Side-chain changes at a nanobody interface with a Shewanella glutamine amidotransferase domain

The site on this Shewanella glutamine amidotransferase domain-containing protein poses a problem of mixed chemistry. It is formed largely by loops, and it places nonpolar and aromatic side chains among amides, acids and arginines. A binder must cover the nonpolar surface without depriving the polar groups of hydrogen-bonding partners. Nothing here is measured experimentally: all structures and binding effects are computational predictions.

Target sequence: MMPVFVVMQTNLQAYGEVHDTLDNRWAGFFIQAGILPIYLPNNLDVATAMLSSDIARGAIFTGGGEYSLDASDTRSQLERLVMDWSVQHGYPLIGVCRGMQAMLLYKGAQLRPCLGQVCAQQQILFCQQVIKVNSYHQFECINIPAEFEVIGTGDNGMVKAVKGKQLSWLAIMWHPERLMPQRKQDLQLFNQFLTQGAVCKD

Starting nanobody (VHH) sequence: QVQLVETGGGLVQPGGSLKLSCAASGSLSGFGSFGWYRQAPGKQRELVATMVSSGETVSEDSVKGRFTISRDNAKNTVYLQMNSLKPEDTAVYYCNAIDKYNDEIQYWGQGTQVTVSS

A model of the two together, with the target as the first chain:
């Protein structure tokens, strides 16, 4: 099993405590994809030490929660730290939903509010094949930087997946962990990208 | 538990106006977005307008320019101002909110009837 850093979601508790959380469906997804998750806490000092330890050479942003446009919260700062680390070392990074938004904004894309993309089941074009996936997002990414290739689109060309042309980055807008059953192709996508950099196999 | 209660529905003539209210039982800051949906008899529920937590709004093309979603954070209330009403706007209107931290959690009101008839 391949060790991979995983950035967790944060949740505000009833009395103002902030907890690191992750949807339990991710654990089942990771083991089936051959991934050993190494969870990064939302503490920048701890995360910096873990990133410097070389115990993993790739990362995943699991999504969940709304992206803050000012990016001042600790989770957004941690994601920026991981993105800097990924770029510096050439290590693979996969972003899911909110994670895709963070990755594209880091490179100069923009967000725009969108309709009909929350609690939806939809067909998209991904790697030139029609697939059925979920959707749980309120913003779409627009003005995609030239360093990305658009590899997935929904209705009216809405961007649903990109890959880096030179960076080892993959980003998708659907939640593969929430599908029942989880798609075998999503498991293979994560594994092959993290081990080989391959996506959209011919 | 979060509760949403719609008011302001009723009977109105074509070309008229109504303002729907959706009172939340808690602070609006706990939500990632707000929406108004409608369901006409024999049809599927459709999204009419949405407002994200930052205040940006999006409306369905058929109501764009006629319907406006807004909020009053002090009153924990979301509104739908409906102008230039048409008979095809006749439906039950539902308030919706999505949890700020878990977008699989949705809250729905009971609905309020809007009837546009001469």
């Amino acid at each position: 099993m391949m060790p991979v850093f995983v950035v967790m979601q944060t949740n505000l508790q009833a009395y103002g405590e902030v907890h690191d959380t992750l949807d339990n469906r991710w654990a089942g997804f990771f083991i089936q994809a051959g991934i050993l998750p190494i969870y990064l806490p939302n503490n920048l000092d701890v995360a910096t030490a873990m990133l410097s330890s070389d115990i993993a050479r790739g990362a995943i942003f699991t999504g969940g929660g709304e992206y803050s446009l000012d990016a001042s919260d600790t989770r957004s700062q941690l994601e920026r730290l991981v993105m800097d680390w990924s770029v510096q070392h050439g290590y693979p990074l996969i972003g899911v939903c909110r994670g895709m938004q963070a990755m594209l904004l880091y490179k100069g894309a923009q967000l725009r509010p969108c309709l009909g993309q929350v609690c939806a089941q939809q067909q998209i074009l991904f790697c030139q094949q029609v697939i059925k996936v979920n959707s749980y997002h309120q913003f779409e990414c627009i003005n995609i930087p030239a360093e990305f290739e658009v590899i997935g689109t929904g209705d009216n060309g809405m961007v649903k997946a990109v890959k880096g042309k030179q960076l080892s980055w993959l980003a998708i807008m659907w939640h593969p962990e929430r599908l029942m059953p989880q798609r075998k192709q999503d498991l293979q996508l994560f594994n092959q990208f993290l081990t080989q950099g391959a996506v959209c196999k011919d | 538990q979060v509760q949403l209660v719609e008011t302001g529905g009723g009977l109105v003539q074509p070309g008229g106006s109504l303002k729907l209210s959706c009172a939340a039982s808690g602070s609006l800051s706990g939500f990632g977005s707000f929406g108004w949906y409608r369901q006409a008899p024999g049809k599927q529920r459709e999204l009419v307008a949405t407002m994200v937590s930052s205040g940006e709004t999006v409306s369905e093309d058929s109501v764009k320019g006629r319907f406006t979603i807004s909020r009053d954070n002090a009153k924990n209330t979301v509104y739908l101002q409906m102008n230039s009403l048409k008979p095809e706007d006749t439906a039950v209107y539902y308030c919706n909110a999505i949890d700020k931290y878990n977008d699989e959690i949705q809250y729905w009101g009971q609905g309020t009837q809007v009837t546009v008839s001469s």

Residues are numbered sequentially along each chain, with no antibody numbering scheme. Every change is made in the binder, and residues of the target are identified as such. Each step modifies the parent, meaning the best design up to that point. CDR1, CDR2 and CDR3 are the binder's variable loops.

Step 1. I98->M and Q106->L alter CDR3, where I98 packs against target V118 and Q106 against target C119. The predicted effect on binding is unfavorable, and the starting design remains the parent. The variant has no reliable docked position. Flexible methionine may fit less snugly than branched isoleucine, but its effect cannot be separated from that of the leucine.

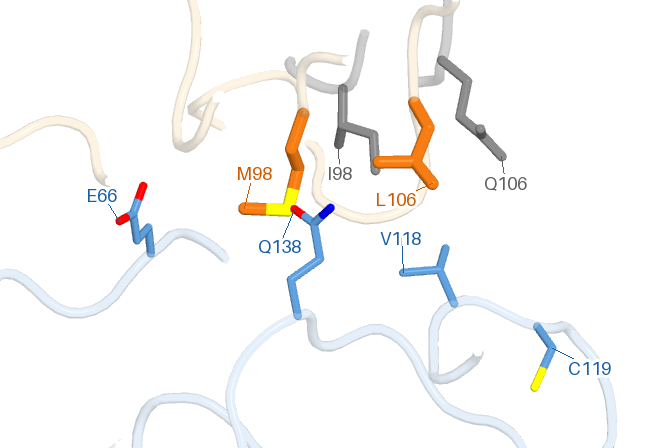
I98->M and Q106->L near target V118 and C119, with old side chains in gray, new ones in orange and target residues in blue. Here and below, any dashes link polar atoms that lie close in one sampled model; only those that persist from model to model count as bonds in the text.

Step 2. S33->Q replaces a CDR1 serine that hydrogen-bonds to target Q138, and T50->I replaces a CDR2 threonine lying against target L115. The pair appears strongly beneficial to predicted binding, and the variant becomes the parent. I50 keeps the contact with target L115, while Q33 only grazes target V118 and Q138. The backbones of G32 and S53 now hydrogen-bond to target Q138, V52 reaches target P113, and Y101 loses its contacts with target Q9, N11 and L12. Exchanging a hydroxyl for hydrocarbon beside a leucine plausibly helps, as may the new backbone bonds, although neither change is tested alone.

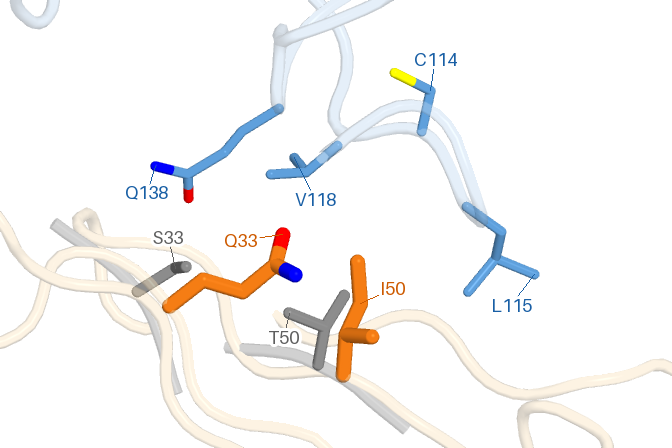
T50->I and S33->Q with target C114, L115, V118 and Q138.

Step 3. E56->S shortens a CDR2 side chain that rests on target P113. In this variant, interaction with the target is predicted to be strongly disfavored, so the parent is retained. No binding arrangement is modelled with confidence. Glutamate can lay its methylene groups against a proline ring, and serine is probably too short to do the same.

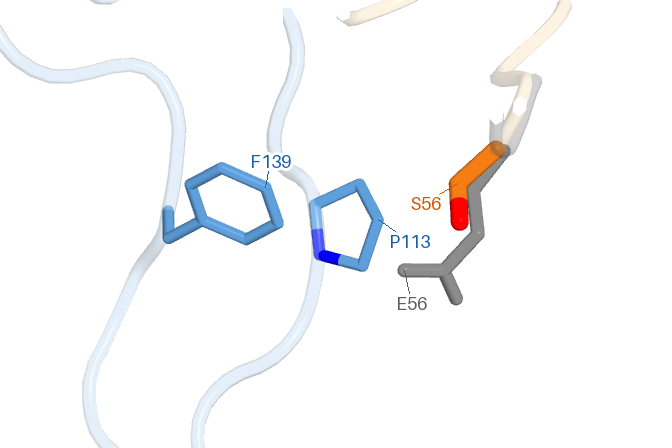
E56->S overlaid on the parent's pose, with target P113 and F139.

Step 4. E56->L puts a nonpolar side chain in place of the same glutamate on target P113. Introduced into the parent, it produces a loss in predicted binding and is discarded. L56 packs against target P113 and F139, but V52 leaves target P113 and the S53 backbone loses its bond to target Q138. Taken with the larger loss for serine, this suggests that the position needs reach, and that a branched substitute unsettles its CDR2 neighbors.

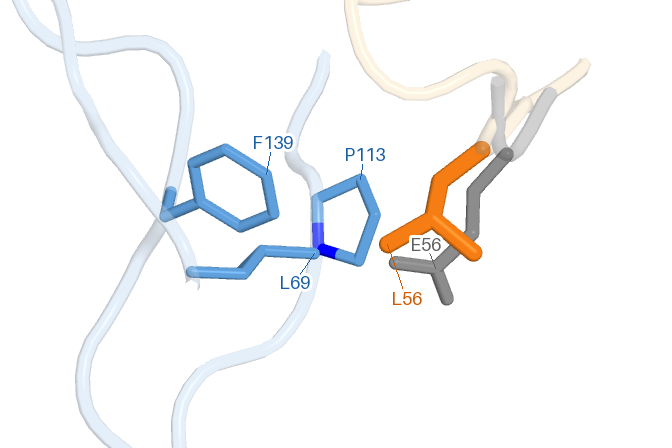
E56->L with target L69, P113 and F139.

Step 5. S54->M enlarges a CDR2 residue that brushes target E66 and F139, while Y101->V replaces a CDR3 tyrosine with no persistent target contact. The computed effect is highly unfavorable, and neither change is kept. The variant cannot be placed reliably on the target. The sparse contacts of the old residues do not explain the loss; altered loop conformation is one possibility.

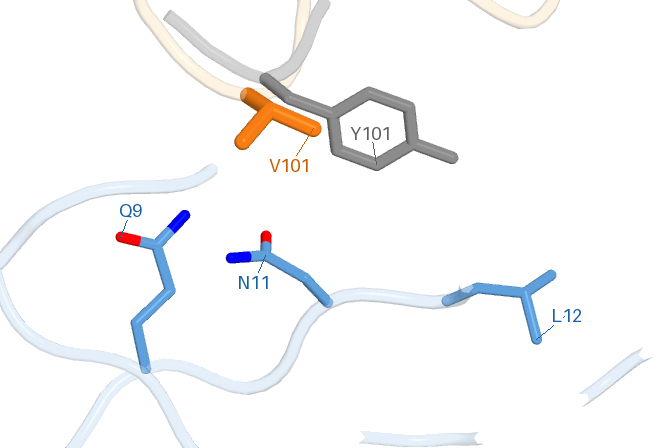
Y101->V with target Q9, N11 and L12.

Step 6. G32->K adds a long, positive side chain where the CDR1 backbone hydrogen-bonds to target Q138, and Q106->L replaces the glutamine on target C119. The combination appears severely detrimental to predicted binding, and the parent stands. The binder shifts: K32 packs against target E66 without forming a salt bridge, and L106 only skims target V118. Y101 gains contact with target N11 and L12, but the G32 and S53 backbone bonds to target Q138 are gone. Crowding at position 32 could be responsible, although L106 may contribute.

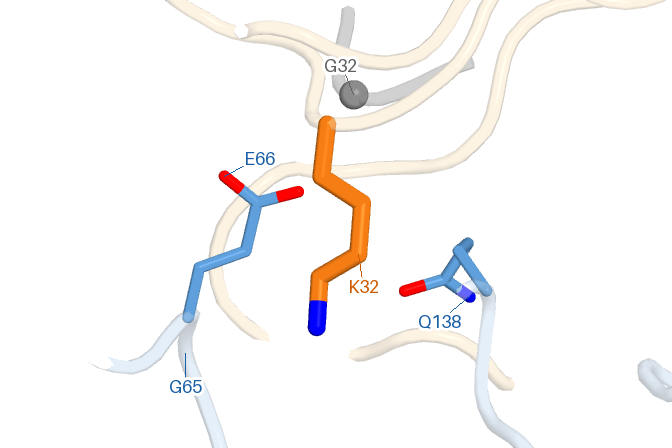
G32->K with target G65, E66 and Q138.

Step 7. G32->A adds just a methyl group to the glycine bonded to target Q138, and S59->V replaces a CDR2 serine in marginal contact with target L115. Interaction with the target is expected to be disfavored, and both changes are dropped. V59 remains marginal, A32 only brushes target E66 and Q138, and Y101 reaches target N11. Positions 32 and 53 lose their backbone bonds to target Q138, V52 leaves that residue, and Q106 leaves target C119. The recurring disruption suggests that position 32 has little room for a side chain, though the change is again one of a pair.

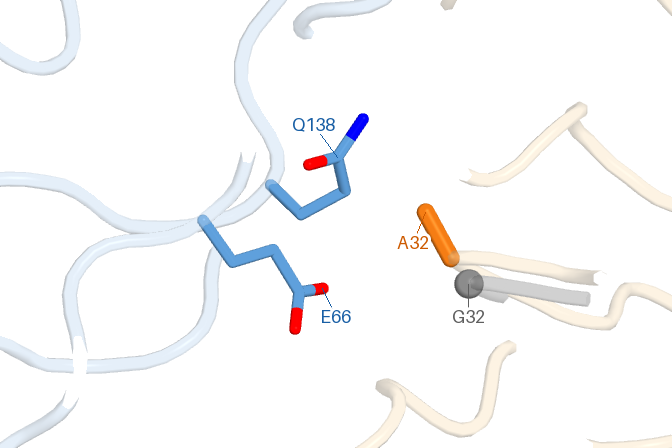
G32->A with target E66 and Q138.

Step 8. S53->M removes a CDR2 hydroxyl that hydrogen-bonds to target E66, at a residue whose backbone bonds to target Q138. It produces essentially no net change in predicted binding, so the parent stays. M53 preserves the backbone bond and packs against target Y67 and F139, while Y101 gains contact with target E66. The new packing may offset the lost hydroxyl bond, or that bond may contribute little.

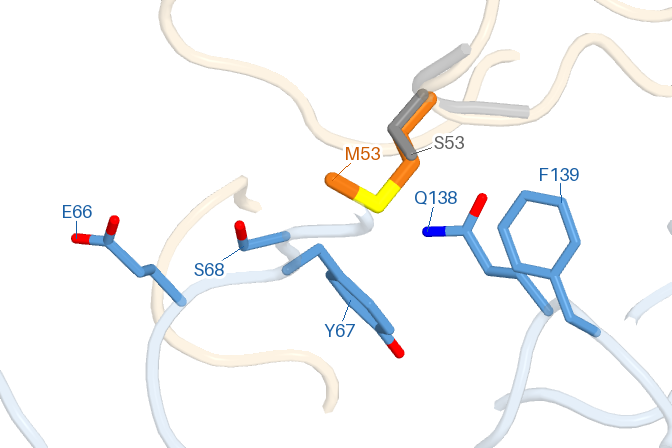
S53->M with target E66, Y67, Q138 and F139.

Step 9. Q33->L replaces the glutamine that grazes target V118 and Q138. E104->D shortens a CDR3 acid that forms a salt bridge with target R25, packs against target Y136 and R178, and lies close to the like charge of target D23. The predicted effect is very unfavorable, and the variant is set aside. It yields no dependable model of the complex. Aspartate may fall short of the arginine, and leucine has no polar group to offer the target's glutamine; either could account for the result.

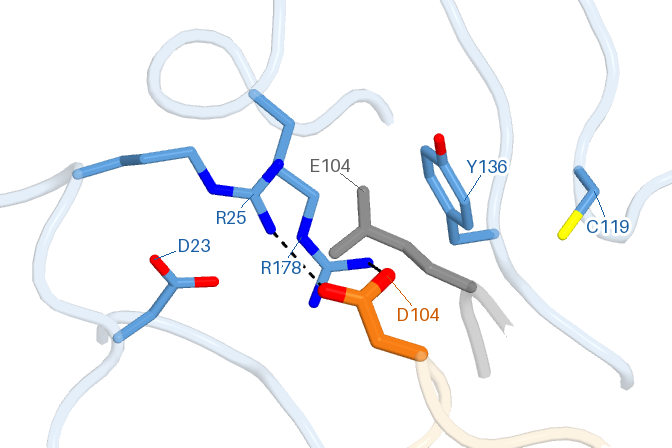
E104->D with target D23, R25, Y136 and R178.

Step 10. G32->P constrains the backbone that bonds to target Q138, and Y101->F removes the hydroxyl from a tyrosine lacking stable target contacts. These changes appear highly detrimental to modelled binding and are not carried forward. The binder's placement is uncertain. Proline has no amide hydrogen and excludes many conformations open to glycine, making it the likelier cause, though it is not isolated.

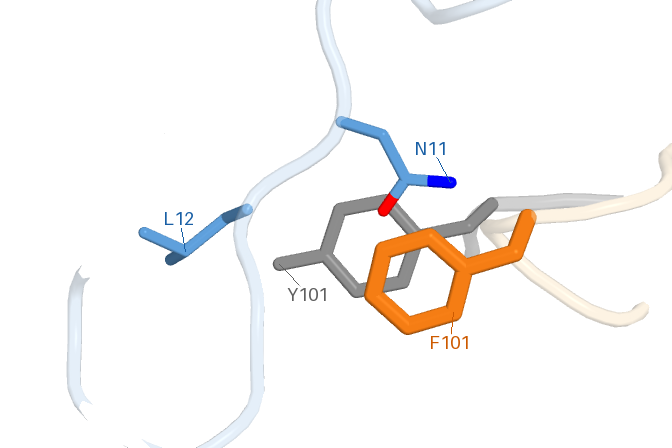
Y101->F with target N11 and L12.

Step 11. S53->N replaces the serine bonded to target E66 and Q138, and Q106->L again replaces the glutamine against target C119. Interaction is predicted to be strongly disfavored, leaving the parent in place. L106 maintains the contact with target C119, but N53 only grazes target E66, and G32, V52 and position 53 all lose their interactions with target Q138. Since the larger methionine is tolerated at position 53, size alone is an unlikely explanation. Asparagine's backbone preferences may matter, as may L106.

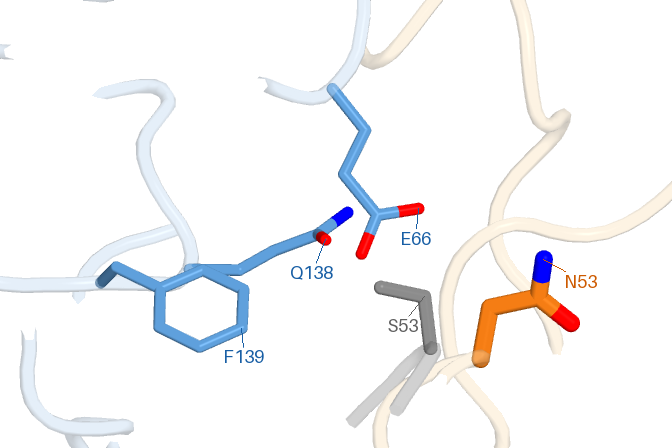
S53->N with target E66, Q138 and F139.

Step 12. S54->G removes the side chain that brushes target E66 and F139, and Q106->E places a charge on the residue touching target C119. Together they produce a large loss in computed binding, and the parent is kept. G54 retains only a faint contact with target E66, and E106 has no lasting partner. These small differences do not readily explain the size of the loss, although a looser CDR2 or an unpaired charge could contribute.

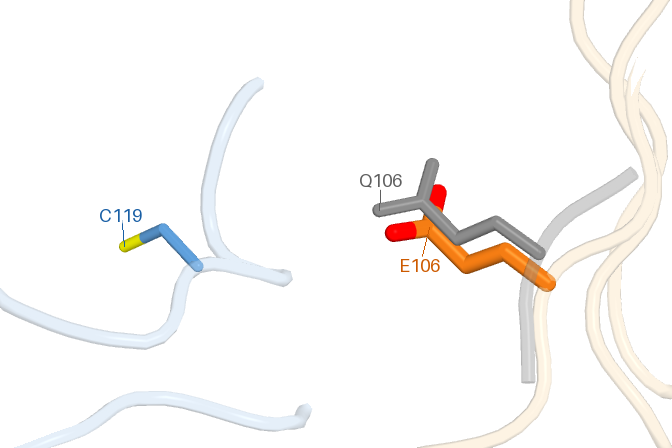
Q106->E with target C119.

Step 13. I50->P and V52->L alter CDR2, where I50 lies against target L115 and V52 against target P113, Q138 and F139. The expected effect on binding is sharply unfavorable, so neither is adopted. No well-defined complex emerges. Proline could disrupt the strand leading into the loop, and leucine could overfill the space that valine occupies.

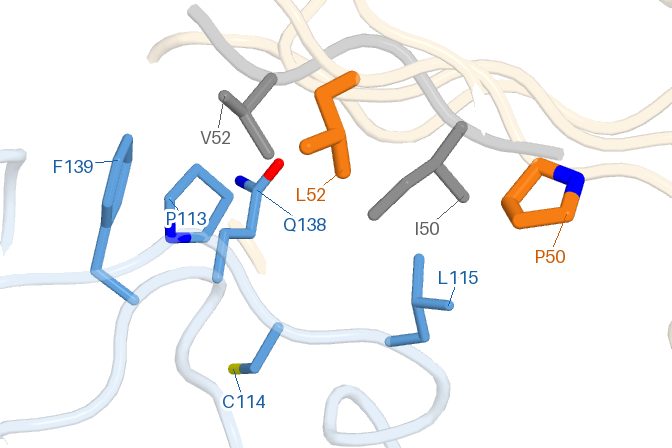
V52->L and I50->P with target P113, L115, Q138 and F139.

Step 14. V52->P replaces the valine on target P113, Q138 and F139. D103->Y replaces a CDR3 aspartate that packs against target Y136 and forms a salt bridge with target R178. The pair appears detrimental to predicted binding and is not retained. P52 keeps target Q138 and F139 but loses P113. Y103 gives up the salt bridge, packs against target V118, Y136, H137 and Q138, and hydrogen-bonds to the last of these. Y101 engages target N11 and L12, while the S53 backbone bond to target Q138 and the Q106 contact with target C119 disappear. With contacts both gained and lost, this step alone cannot assign the cause.

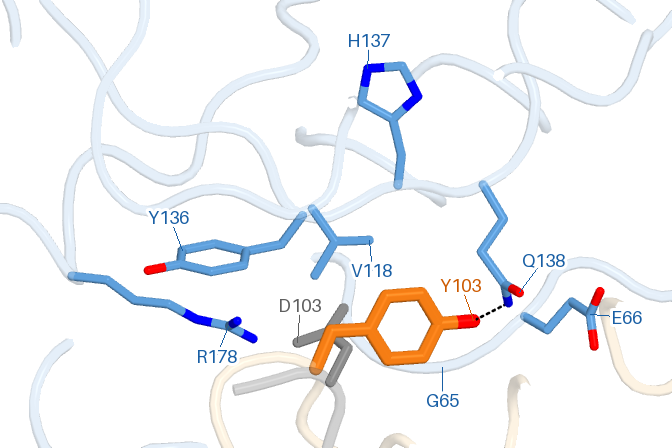
D103->Y with target V118, Y136, H137, Q138 and R178.

Step 15. D103->Y is made alone, again replacing the aspartate that contacts target Y136 and R178. Interaction with the target is predicted to be favored, and this variant becomes the parent. Y103 makes the same contacts as in step 14, with the same gains at Y101 and losses at S53 and Q106, and Q33 now hydrogen-bonds to target Q138. Broad aromatic packing with an added hydrogen bond apparently outweighs the salt bridge. The comparison also points to V52->P as the liability in step 14.

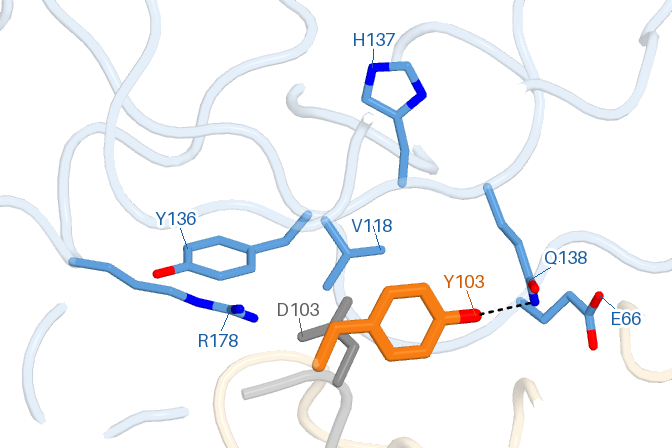
D103->Y with target E66, V118, Y136, H137, Q138 and R178.

Step 16. S53->G deletes the side chain that hydrogen-bonds to target E66. Introduced into the new parent, it produces no appreciable change in predicted binding, and serine is retained. The G53 backbone bonds to target E66, as do the backbone and side chain of S54, while Y103 loses contact with target H137. As with methionine, other interactions seem able to substitute for the hydroxyl.

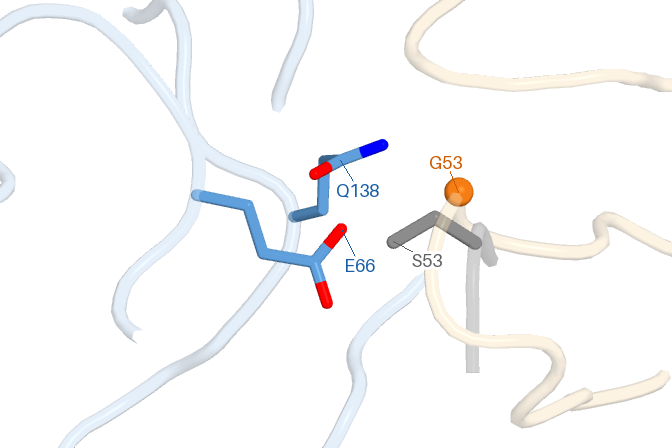
S53->G with target E66 and Q138.

Step 17. V58->P replaces a CDR2 valine lying against target P113 and L115. Y101->Q replaces the tyrosine, which in this parent packs against target N11, bonds through its backbone to target Q9 and hydrogen-bonds to the backbone of target L12. The predicted effect is favorable, and both changes are carried forward. P58 preserves the valine's contacts, whereas Q101 only grazes target Q9 and N11. S53 exchanges its bond to target E66 for a renewed backbone bond to target Q138, and S54 packs against target F139. Proline may stiffen CDR2 in a suitable shape, but the gain cannot be assigned to either change.

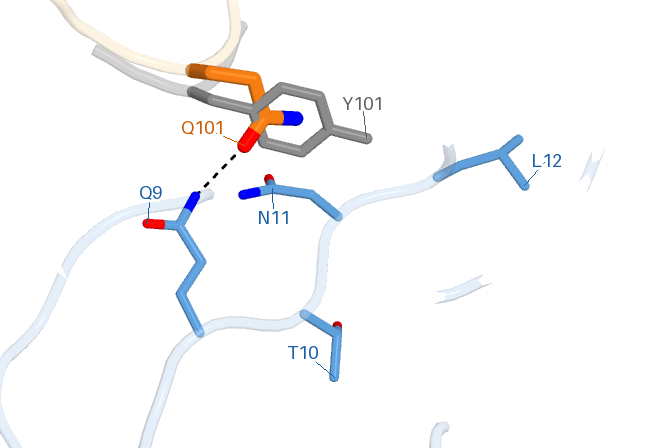
Y101->Q with target Q9, T10, N11 and L12.

The design from step 17 is the best overall. It carries S33->Q, T50->I, V58->P, Y101->Q and D103->Y, has a confidently modelled interface, and is predicted to bind far better than the starting nanobody.

Final sequence: QVQLVETGGGLVQPGGSLKLSCAASGSLSGFGQFGWYRQAPGKQRELVAIMVSSGETPSEDSVKGRFTISRDNAKNTVYLQMNSLKPEDTAVYYCNAIDKQNYEIQYWGQGTQVTVSS

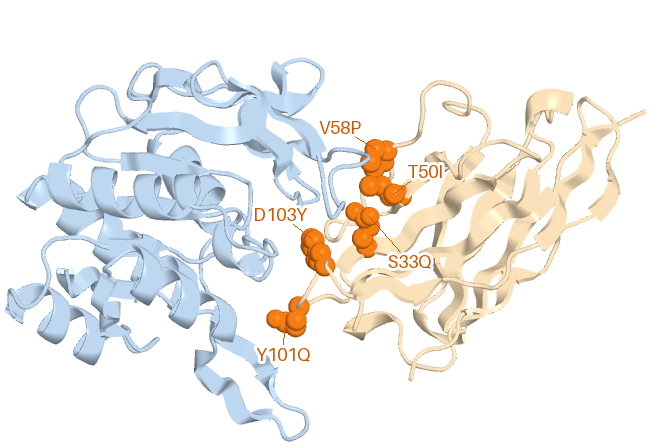
The whole final complex, with the target in pale blue, the binder in pale orange and side chains that differ from the start as orange spheres.

For this target, the predictions favor compact nonpolar side chains over the patch formed by its P113, L115 and F139, supplied by framework L47 and by I50, V52 and P58. E56 completes the cover of target P113, and neither serine nor leucine matches it. Target Q138 is the polar center, bonded by the G32 and S53 backbones and the Q33 and Y103 side chains. Position 103 favors tyrosine over aspartate: its ring spans target V118, Y136 and H137, and in the final model it also hydrogen-bonds to target E66. I98 adds packing on target V118, and the long acid E104 pairs with target R25 despite the nearby target D23.

Position 53 tolerates methionine or glycine, and the tyrosine contacts at position 101 appear dispensable. The predictions argue most directly against serine or leucine at position 56 and proline at position 52. They also discourage adding a side chain at position 32, placing proline at 50, enlarging V52, shortening E104 and replacing S54 or Q106, although that evidence comes entirely from paired changes.